# A nanobody against a barley powdery mildew effector

The target is a putative candidate secreted effector protein from Blumeria graminis f. sp. hordei, the fungus behind barley powdery mildew.

Target sequence, possibly a single domain: MKFSNTASIATLAGLSLLMPAVYGKLMYECWDSTRFEIETIRYYALHASPENTTVLDPTYDDGKIYGVFHFTKSVNSKENKYSVQTVEKEPFIRLFDMTSLARECHIRDLND

Starting nanobody, 112 residues: EVQLVESGGGLVQAGGSLRLSCVASGITSSFKFMAWYRQPPGNERDWVATIFGDSTHYADSVKGRFTVSRDNAKNTLYLQMNSLEPEDTATYYCWDVYKGIWGQGTLVTVSS

This is the structural model for those sequences.
Amino acid sequence: MKFSNTASIATLAGLSLLMPAVYGKLMYECWDSTRFEIETIRYYALHASPENTTVLDPTYDDGKIYGVFHFTKSVNSKENKYSVQTVEKEPFIRLFDMTSLARECHIRDLND
Amino acid sequence: EVQLVESGGGLVQAGGSLRLSCVASGITSSFKFMAWYRQPPGNERDWVATIFGDSTHYADSVKGRFTVSRDNAKNTLYLQMNSLEPEDTATYYCWDVYKGIWGQGTLVTVSS
Repeated sequence: MKFSNTASIATLAGLSLLMPAVYGKLMYECWDSTRFEIETIRYYALHASPENTTVLDPTYDDGKIYGVFHFTKSVNSKENKYSVQTVEKEPFIRLFDMTSLARECHIRDLND
Repeated sequence: EVQLVESGGGLVQAGGSLRLSCVASGITSSFKFMAWYRQPPGNERDWVATIFGDSTHYADSVKGRFTVSRDNAKNTLYLQMNSLEPEDTATYYCWDVYKGIWGQGTLVTVSS
């Protein structure tokens, strides 16, 4: 019998149970420190569509773009513009701040 | 409870074939945007294949040998693996891109 008698098949805890100490709190963080919950961005990605793509949306050199979804958010009394892309290879979902020139936001572990 | 369950792994000789299944329980996914990953012993998880709607894309190491398919009536994702090589030995996982959830994994061992 394995060490897992107390946290038993918790040997899969890192895979199945989403242990907070392993991942912390993951969020998208943009260059201006604006943050989005991952679930919010995944929800927007579900609504991404190829007909929403504009010439201003970033390209993806590693493969095909499946779709784009645009949204806005008020940040410091300014209207920021964003683009969510679905792409066929990692990271599968990309987020950009589009307020001026496109700048990619990245997932960060904020367990600090 | 919502989860993904992989099955179909096992021990197979080089040159053999296996078909893996990934079944969703509960209200977890439309299976529209799914990926297969594998984790060789002692290594990080590697991307294997992506399916988005009817589009598929494969890692170079598995092109022509592996095929992803989906049966919407059975709420099941498949990975057909042909011409297996010892380097294909790994735990295989399915990933729901929109829900951000992993399956438990199924071990594939390819003996020489």

The site on the target combines a helix (R42, A45, L46), strand residues (Y66, T86, V87, I93) and a loop carrying E88, K89, E90 and F92. Numbering is sequential along each chain, with no antibody scheme. All structures and effects described here are computed predictions, not measurements. Each trial makes substitutions in the template, the best nanobody so far.

## Trial 1

S29F and K32M change CDR1 residues with no steady target contact, while H57S replaces a CDR2 histidine lying against target E88 and K89. Predicted binding gets better, and the variant becomes the template.

The pose shifts: M32 meets target L46, S57 hydrogen-bonds to target Y66 and E88, and binder W95 reaches target F92. F29 makes no lasting contact. Both the greasy contact and the hydrogen bonds could help, but their contributions cannot be separated.

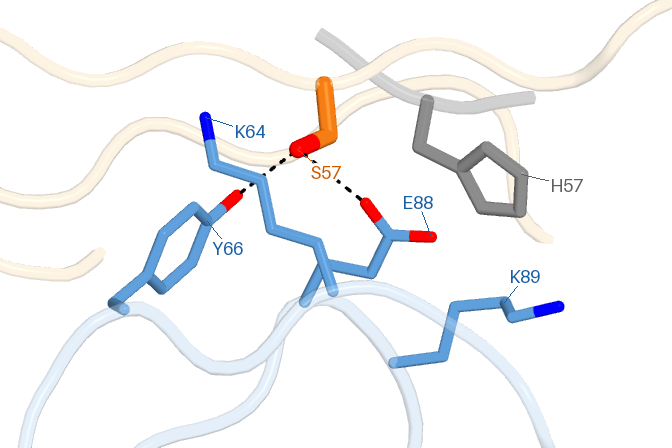
H57S beside target K64, Y66, E88 and K89, with the old side chain gray, the new one orange and target residues blue. In every panel, a dashed line is a polar contact in that particular model; the text goes by what most predictions agree on, which may be fewer bonds.

## Trial 2

S57R replaces the serine bonded to target Y66 and E88. The modelled binder holds on far more loosely than the template, which stays.

No reliable pose emerges. Arginine might seem a natural partner for E88, but it is probably too long for this spot.

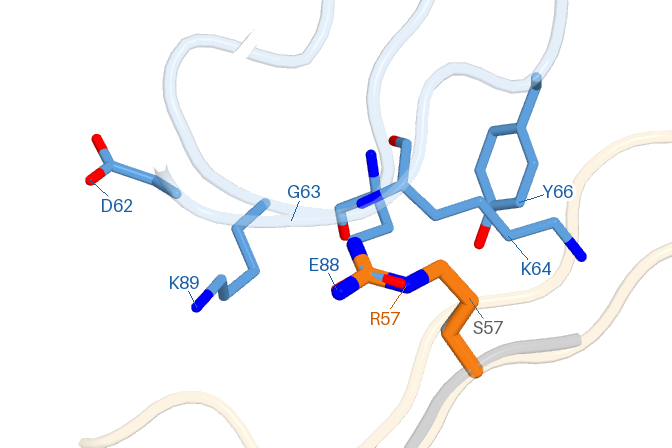
S57R overlaid on the earlier pose, near target K64, Y66, E88 and K89.

## Trial 3

F52Y adds a hydroxyl to the CDR2 ring resting on target Y66 and T86. We'd expect weaker binding, so the template is kept.

The pose shifts, and Y52 retains Y66 but loses T86. The hydroxyl finds no hydrogen bond to the target, which may make it awkward to accommodate.

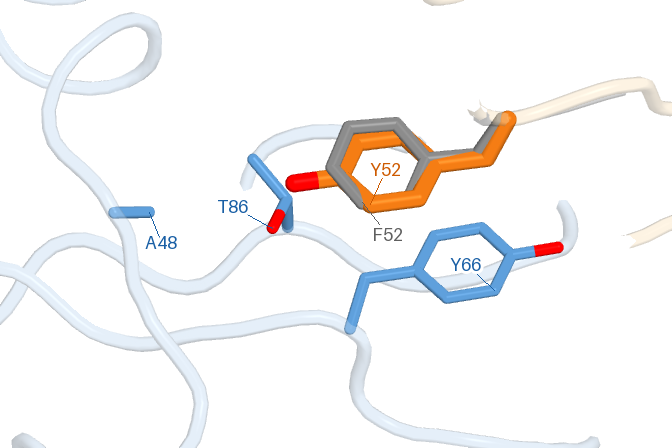
F52Y near target A48, Y66 and T86, with the old binder laid onto the new pose.

## Trial 4

F33L, T50D and Y98F come together. F33 covers target Y66, T86 and F92; T50 touches Y66 and F92 and bonds to the E88 backbone; Y98 lies on target R42 and L46. The predicted grip loosens greatly, and the variant is dropped.

The nanobody docks differently. L33 and D50 move to the target helix, where D50 forms a salt bridge with R42, while F98 takes over the patch F33 held. The salt bridge apparently cannot make up for the original arrangement.

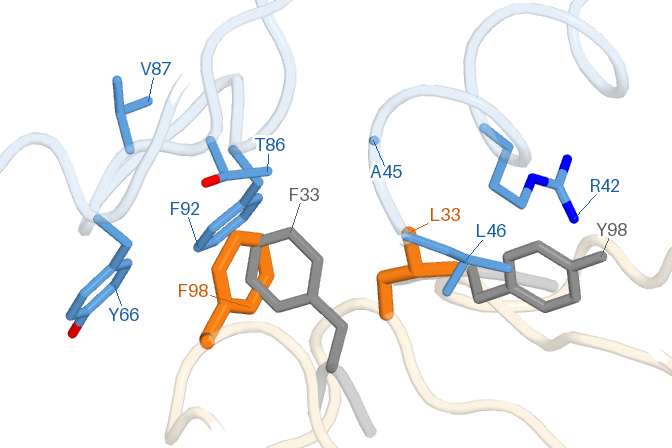
F33L and Y98F among target R42, L46, Y66, T86 and F92.

## Trial 5

F52E, V97Y and G100E alter the ring on target Y66 and T86, a CDR3 valine on target F92 and I93, and a glycine grazing target R42. Modelled binding appears sharply diminished, and the template stands.

The complex cannot be placed with confidence. Charge at a packing position or crowding around F92 could each be responsible.

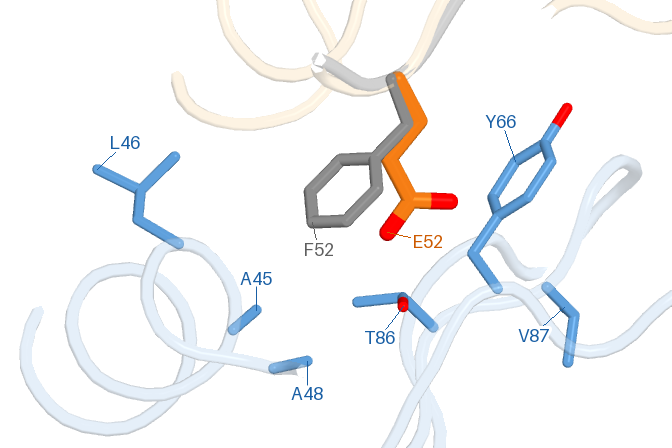
F52E overlaid on the earlier pose, near target A48, Y66 and T86.

## Trial 6

Y98M replaces the CDR3 tyrosine against target R42 and L46. Predicted binding improves, and this becomes the template.

M98 keeps both contacts and adds a backbone hydrogen bond to R42, although binder Y37 loses its hydrogen bond and packing with target E90. Flexible methionine probably fits the helix better than a rigid ring, letting the main chain approach.

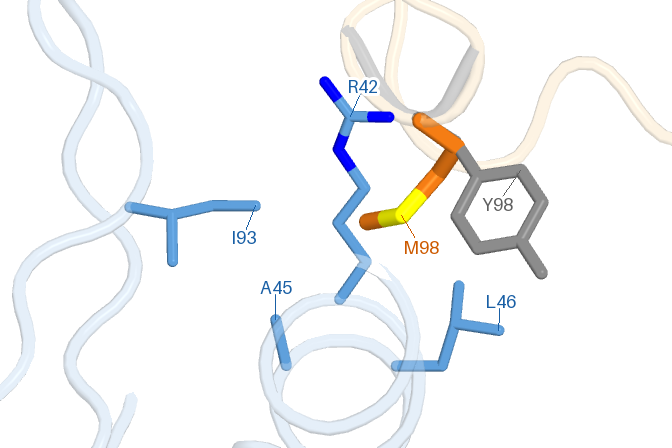
Y98M near target R42, A45, L46 and I93, with the old binder laid onto the new pose.

## Trial 7

F52W enlarges the ring on target Y66 and T86. The binder is predicted to hold much more loosely, and tryptophan is not retained.

W52 additionally reaches target A48 and P50. As the pose shifts, binder Y37 regains its bond to target E90 and M98 touches target A45. These added contacts do not explain the loss; the larger ring may displace the binder from a better fit.

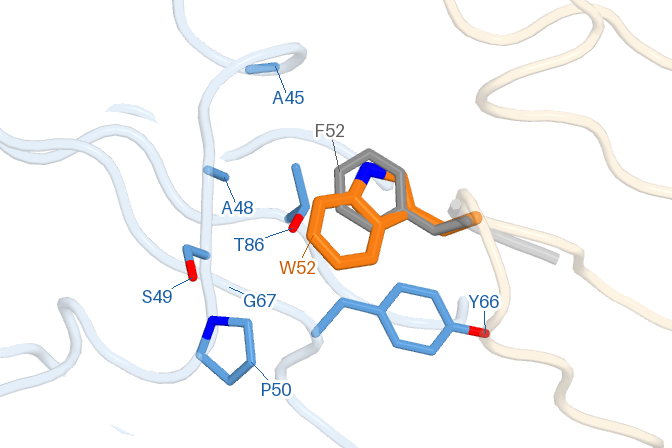
F52W among target A48, P50, Y66 and T86.

## Trial 8

G100K puts a lysine where glycine only brushes target R42. We'd expect far weaker binding, and the template is unchanged.

There is no dependable pose to inspect. A positive charge near R42 could be unfavorable, or the loop may resist a long charged side chain here.

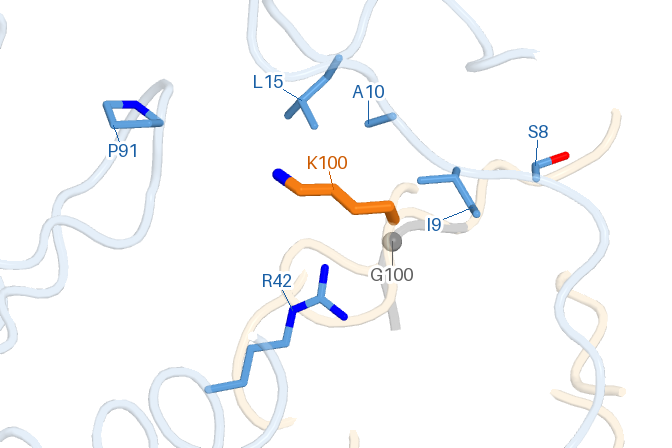
G100K overlaid on the earlier pose, near target L15, R42 and P91.

## Trial 9

F33Y and F52L change two rings that share target Y66 and T86, with F33 also on F92, while G100L replaces the glycine near target R42. The modelled grip neither tightens nor loosens appreciably, so the template stays.

In a shifted pose, Y33 trades target Y66 for I93 and hydrogen-bonds to the backbone of V87 and F92. L52 preserves both of phenylalanine's contacts, L100 skims target L26 and I38, and binder Y37 returns to target E90. Gains and losses may cancel, but position 100 evidently need not be glycine.

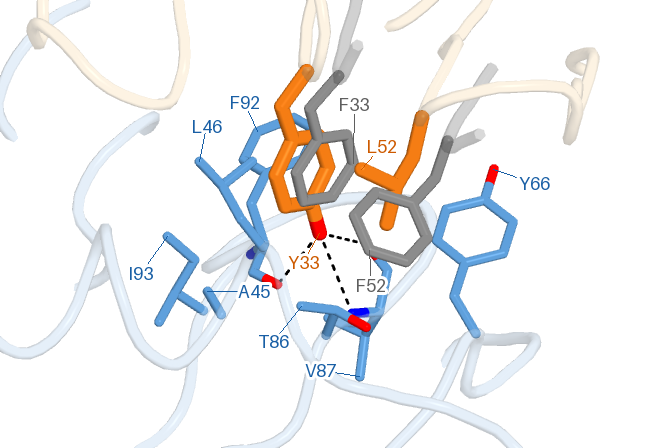
F33Y and F52L against target Y66, T86, V87, F92 and I93.

## Trial 10

S57Y offers a different hydroxyl in place of the serine bonded to target Y66 and E88. Predicted binding appears greatly diminished, and serine stays.

No convincing pose forms. As with arginine, the likely problem is reach: tyrosine holds its hydroxyl much farther from the main chain.

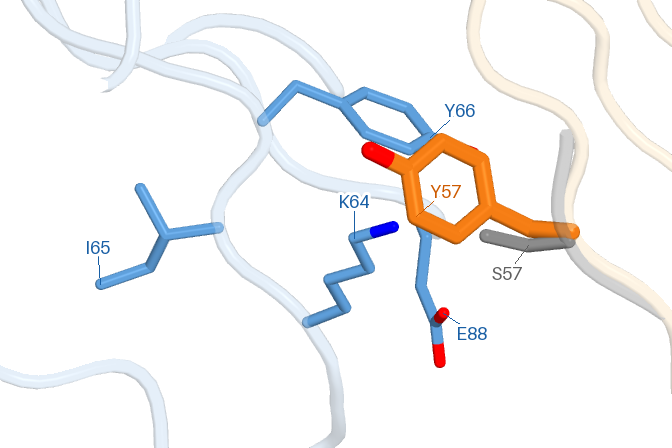
S57Y overlaid on the earlier pose, near target K64, Y66 and E88.

## Trial 11

F52I, W95F and V97R alter the contact with target Y66 and T86, and two CDR3 residues on target F92, with V97 also touching I93. Computed binding gets much worse, and none is kept.

The pose is unresolved. Arginine between hydrophobic F92 and I93 is a plausible culprit, though it is not tested alone.

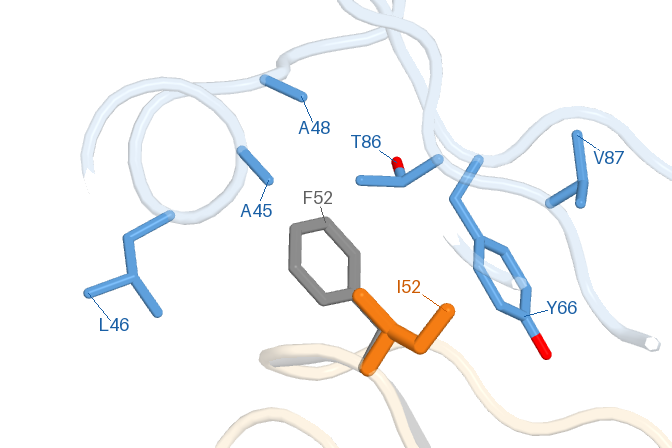
F52I overlaid on the earlier pose, near target A48, Y66 and T86.

## Trial 12

F33Y, S55N and W95Y change the ring on target Y66, T86 and F92, a serine against Y66, and the tryptophan on F92. The modelled binder holds on more tightly and becomes the template.

Y33 keeps all those contacts, adds target I93, and bonds to the backbone of V87 and F92. N55 and Y95 keep their predecessors' partners. In the framework, Y37 regains target E90 and W47 bonds to the target's E88 backbone. The Y33 hydroxyl plausibly anchors the ring, but this trial cannot apportion credit.

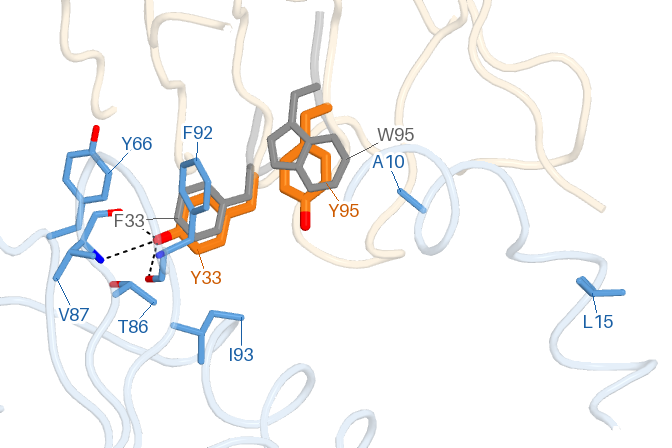
F33Y and W95Y near target Y66, T86, V87, F92 and I93.

## Trial 13

M98F replaces the methionine on target R42 and L46. We'd expect weaker binding than the template's, so methionine stays.

F98 preserves those contacts and the backbone bond and adds target I93, while binder Y37 loses target E90. That bond alone therefore seems not to explain methionine's advantage; flexibility may matter more.

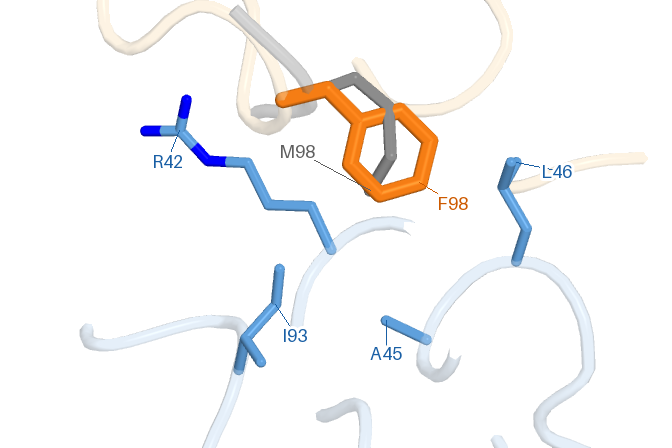
M98F beside target R42, A45, L46 and I93.

## Trial 14

N55S, M98F and K99E change residues that respectively touch target Y66, lie on R42 and L46, and graze R42. The predicted grip loosens markedly, and the variant is set aside.

S55 still meets Y66. F98 keeps the backbone bond to R42 but packs against A45, L46 and I93, and E99 forms no salt bridge with R42. The loss exceeds that of M98F alone, suggesting a further cost from one or both companions.

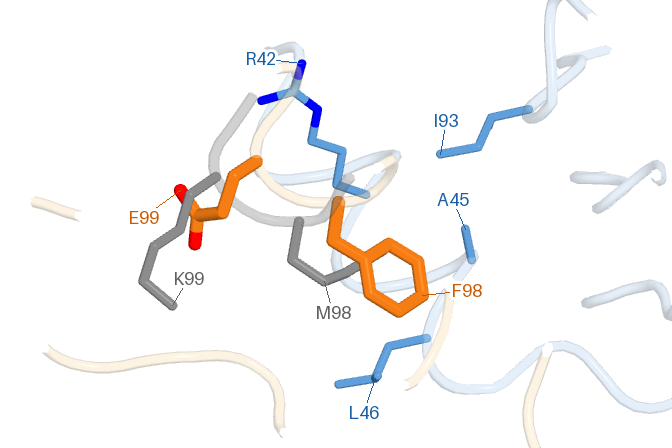
M98F and K99E near target R42, A45, L46 and I93.

## Trial 15

M32F, Y33I and M98Y replace both methionines on target L46 and the tyrosine bonded to the target's V87 and F92 backbone. Modelled binding appears severely diminished, leaving the template in place.

No trustworthy pose results. Isoleucine cannot reproduce the hydroxyl's bonds, and two rings may crowd the helix.

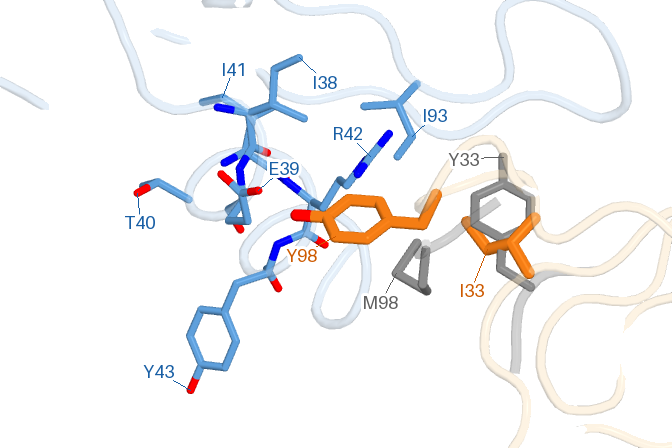
M98Y and Y33I overlaid on the earlier pose, near target R42, Y43 and I93.

## Trial 16

Y95W, V97A and G100E alter two residues on target F92, the valine also touching I93, and the glycine beside target R42. Predicted binding gets far worse, and the template holds.

The pose shifts. W95 and A97 still meet F92, but the I93 contact is gone, and E100 only skims target R42 and I107. Alanine may leave the hydrophobic patch underfilled, with no salt bridge to compensate.

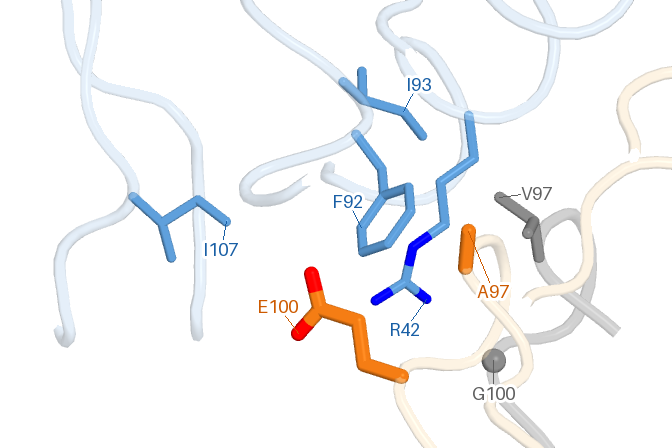
V97A and G100E near target R42, F92, I93 and I107.

## Trial 17

Y95W alone replaces the tyrosine on target F92. The binder is expected to hold more loosely, so tyrosine stays.

W95 also packs on F92, so the contacts offer no explanation, though the smaller ring may fit better. This reversal suggests that W95Y contributed in trial 12, and that V97A, G100E or both deepened the loss in trial 16.

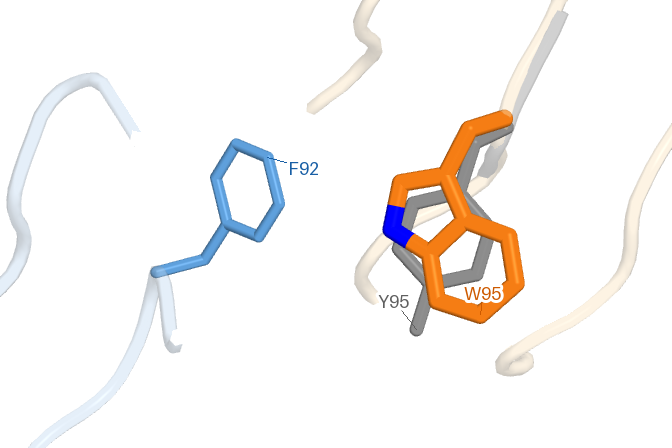
Y95W against target F92.

## Trial 18

Y33F, F52M and M98K remove the hydroxyl bonded to the target backbone, the ring on target Y66 and T86, and the methionine on target R42 and L46. We'd expect much weaker binding, and the template is retained.

The pose is again uncertain. Earlier templates accommodated F33, which points more toward lysine beside R42 or the change at 52, though neither is isolated.

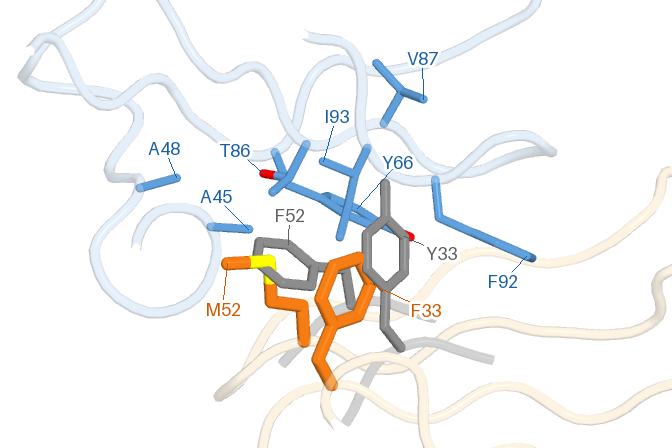
Y33F and F52M overlaid on the earlier pose, near target Y66, T86, V87 and F92.

## The final design

The best design is that of trial 12, carrying S29F, K32M, F33Y, S55N, H57S, W95Y and Y98M. Its interface is confidently modelled, and its predicted binding is far better than the starting nanobody's.

Final sequence: EVQLVESGGGLVQAGGSLRLSCVASGITFSFMYMAWYRQPPGNERDWVATIFGDNTSYADSVKGRFTVSRDNAKNTLYLQMNSLEPEDTATYYCYDVMKGIWGQGTLVTVSS

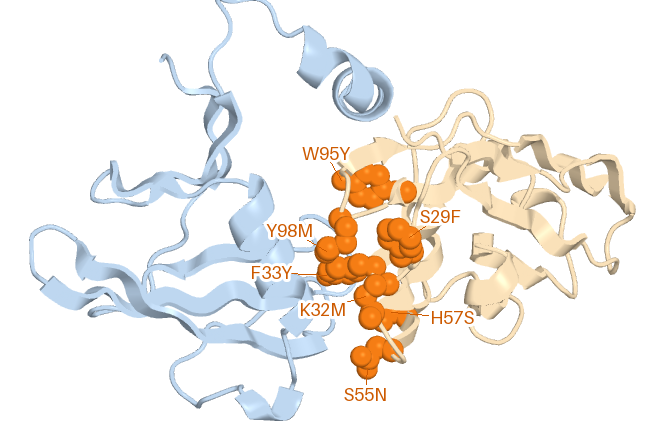
The final complex, with the target pale blue, the binder pale orange and side chains that differ from the start as orange spheres.

## What this target wants

The predictions favor surrounding target F92 with aromatic and small uncharged side chains: binder Y33, A35, Y37, T50, Y95 and V97. Tyrosine is preferred to tryptophan at 95, and at 33 it can also bond to the target backbone. Binder T50 and W47 hold the backbone of target E88.

Around target Y66, the favored residues are phenylalanine at binder 52, with leucine possibly tolerated, and a small hydrogen-bonding serine at 57. Against the helix at target R42 and L46, flexible methionine is preferred to a ring at binder 98, with M32 adding a hydrophobic contact on L46.

The predictions argue against enlarging binder 52, arginine or tyrosine at 57, and lysine at 100. Every variant that introduces a charged residue fares much worse, although most carry other substitutions too. A close fit appears to matter more here than extra contacts.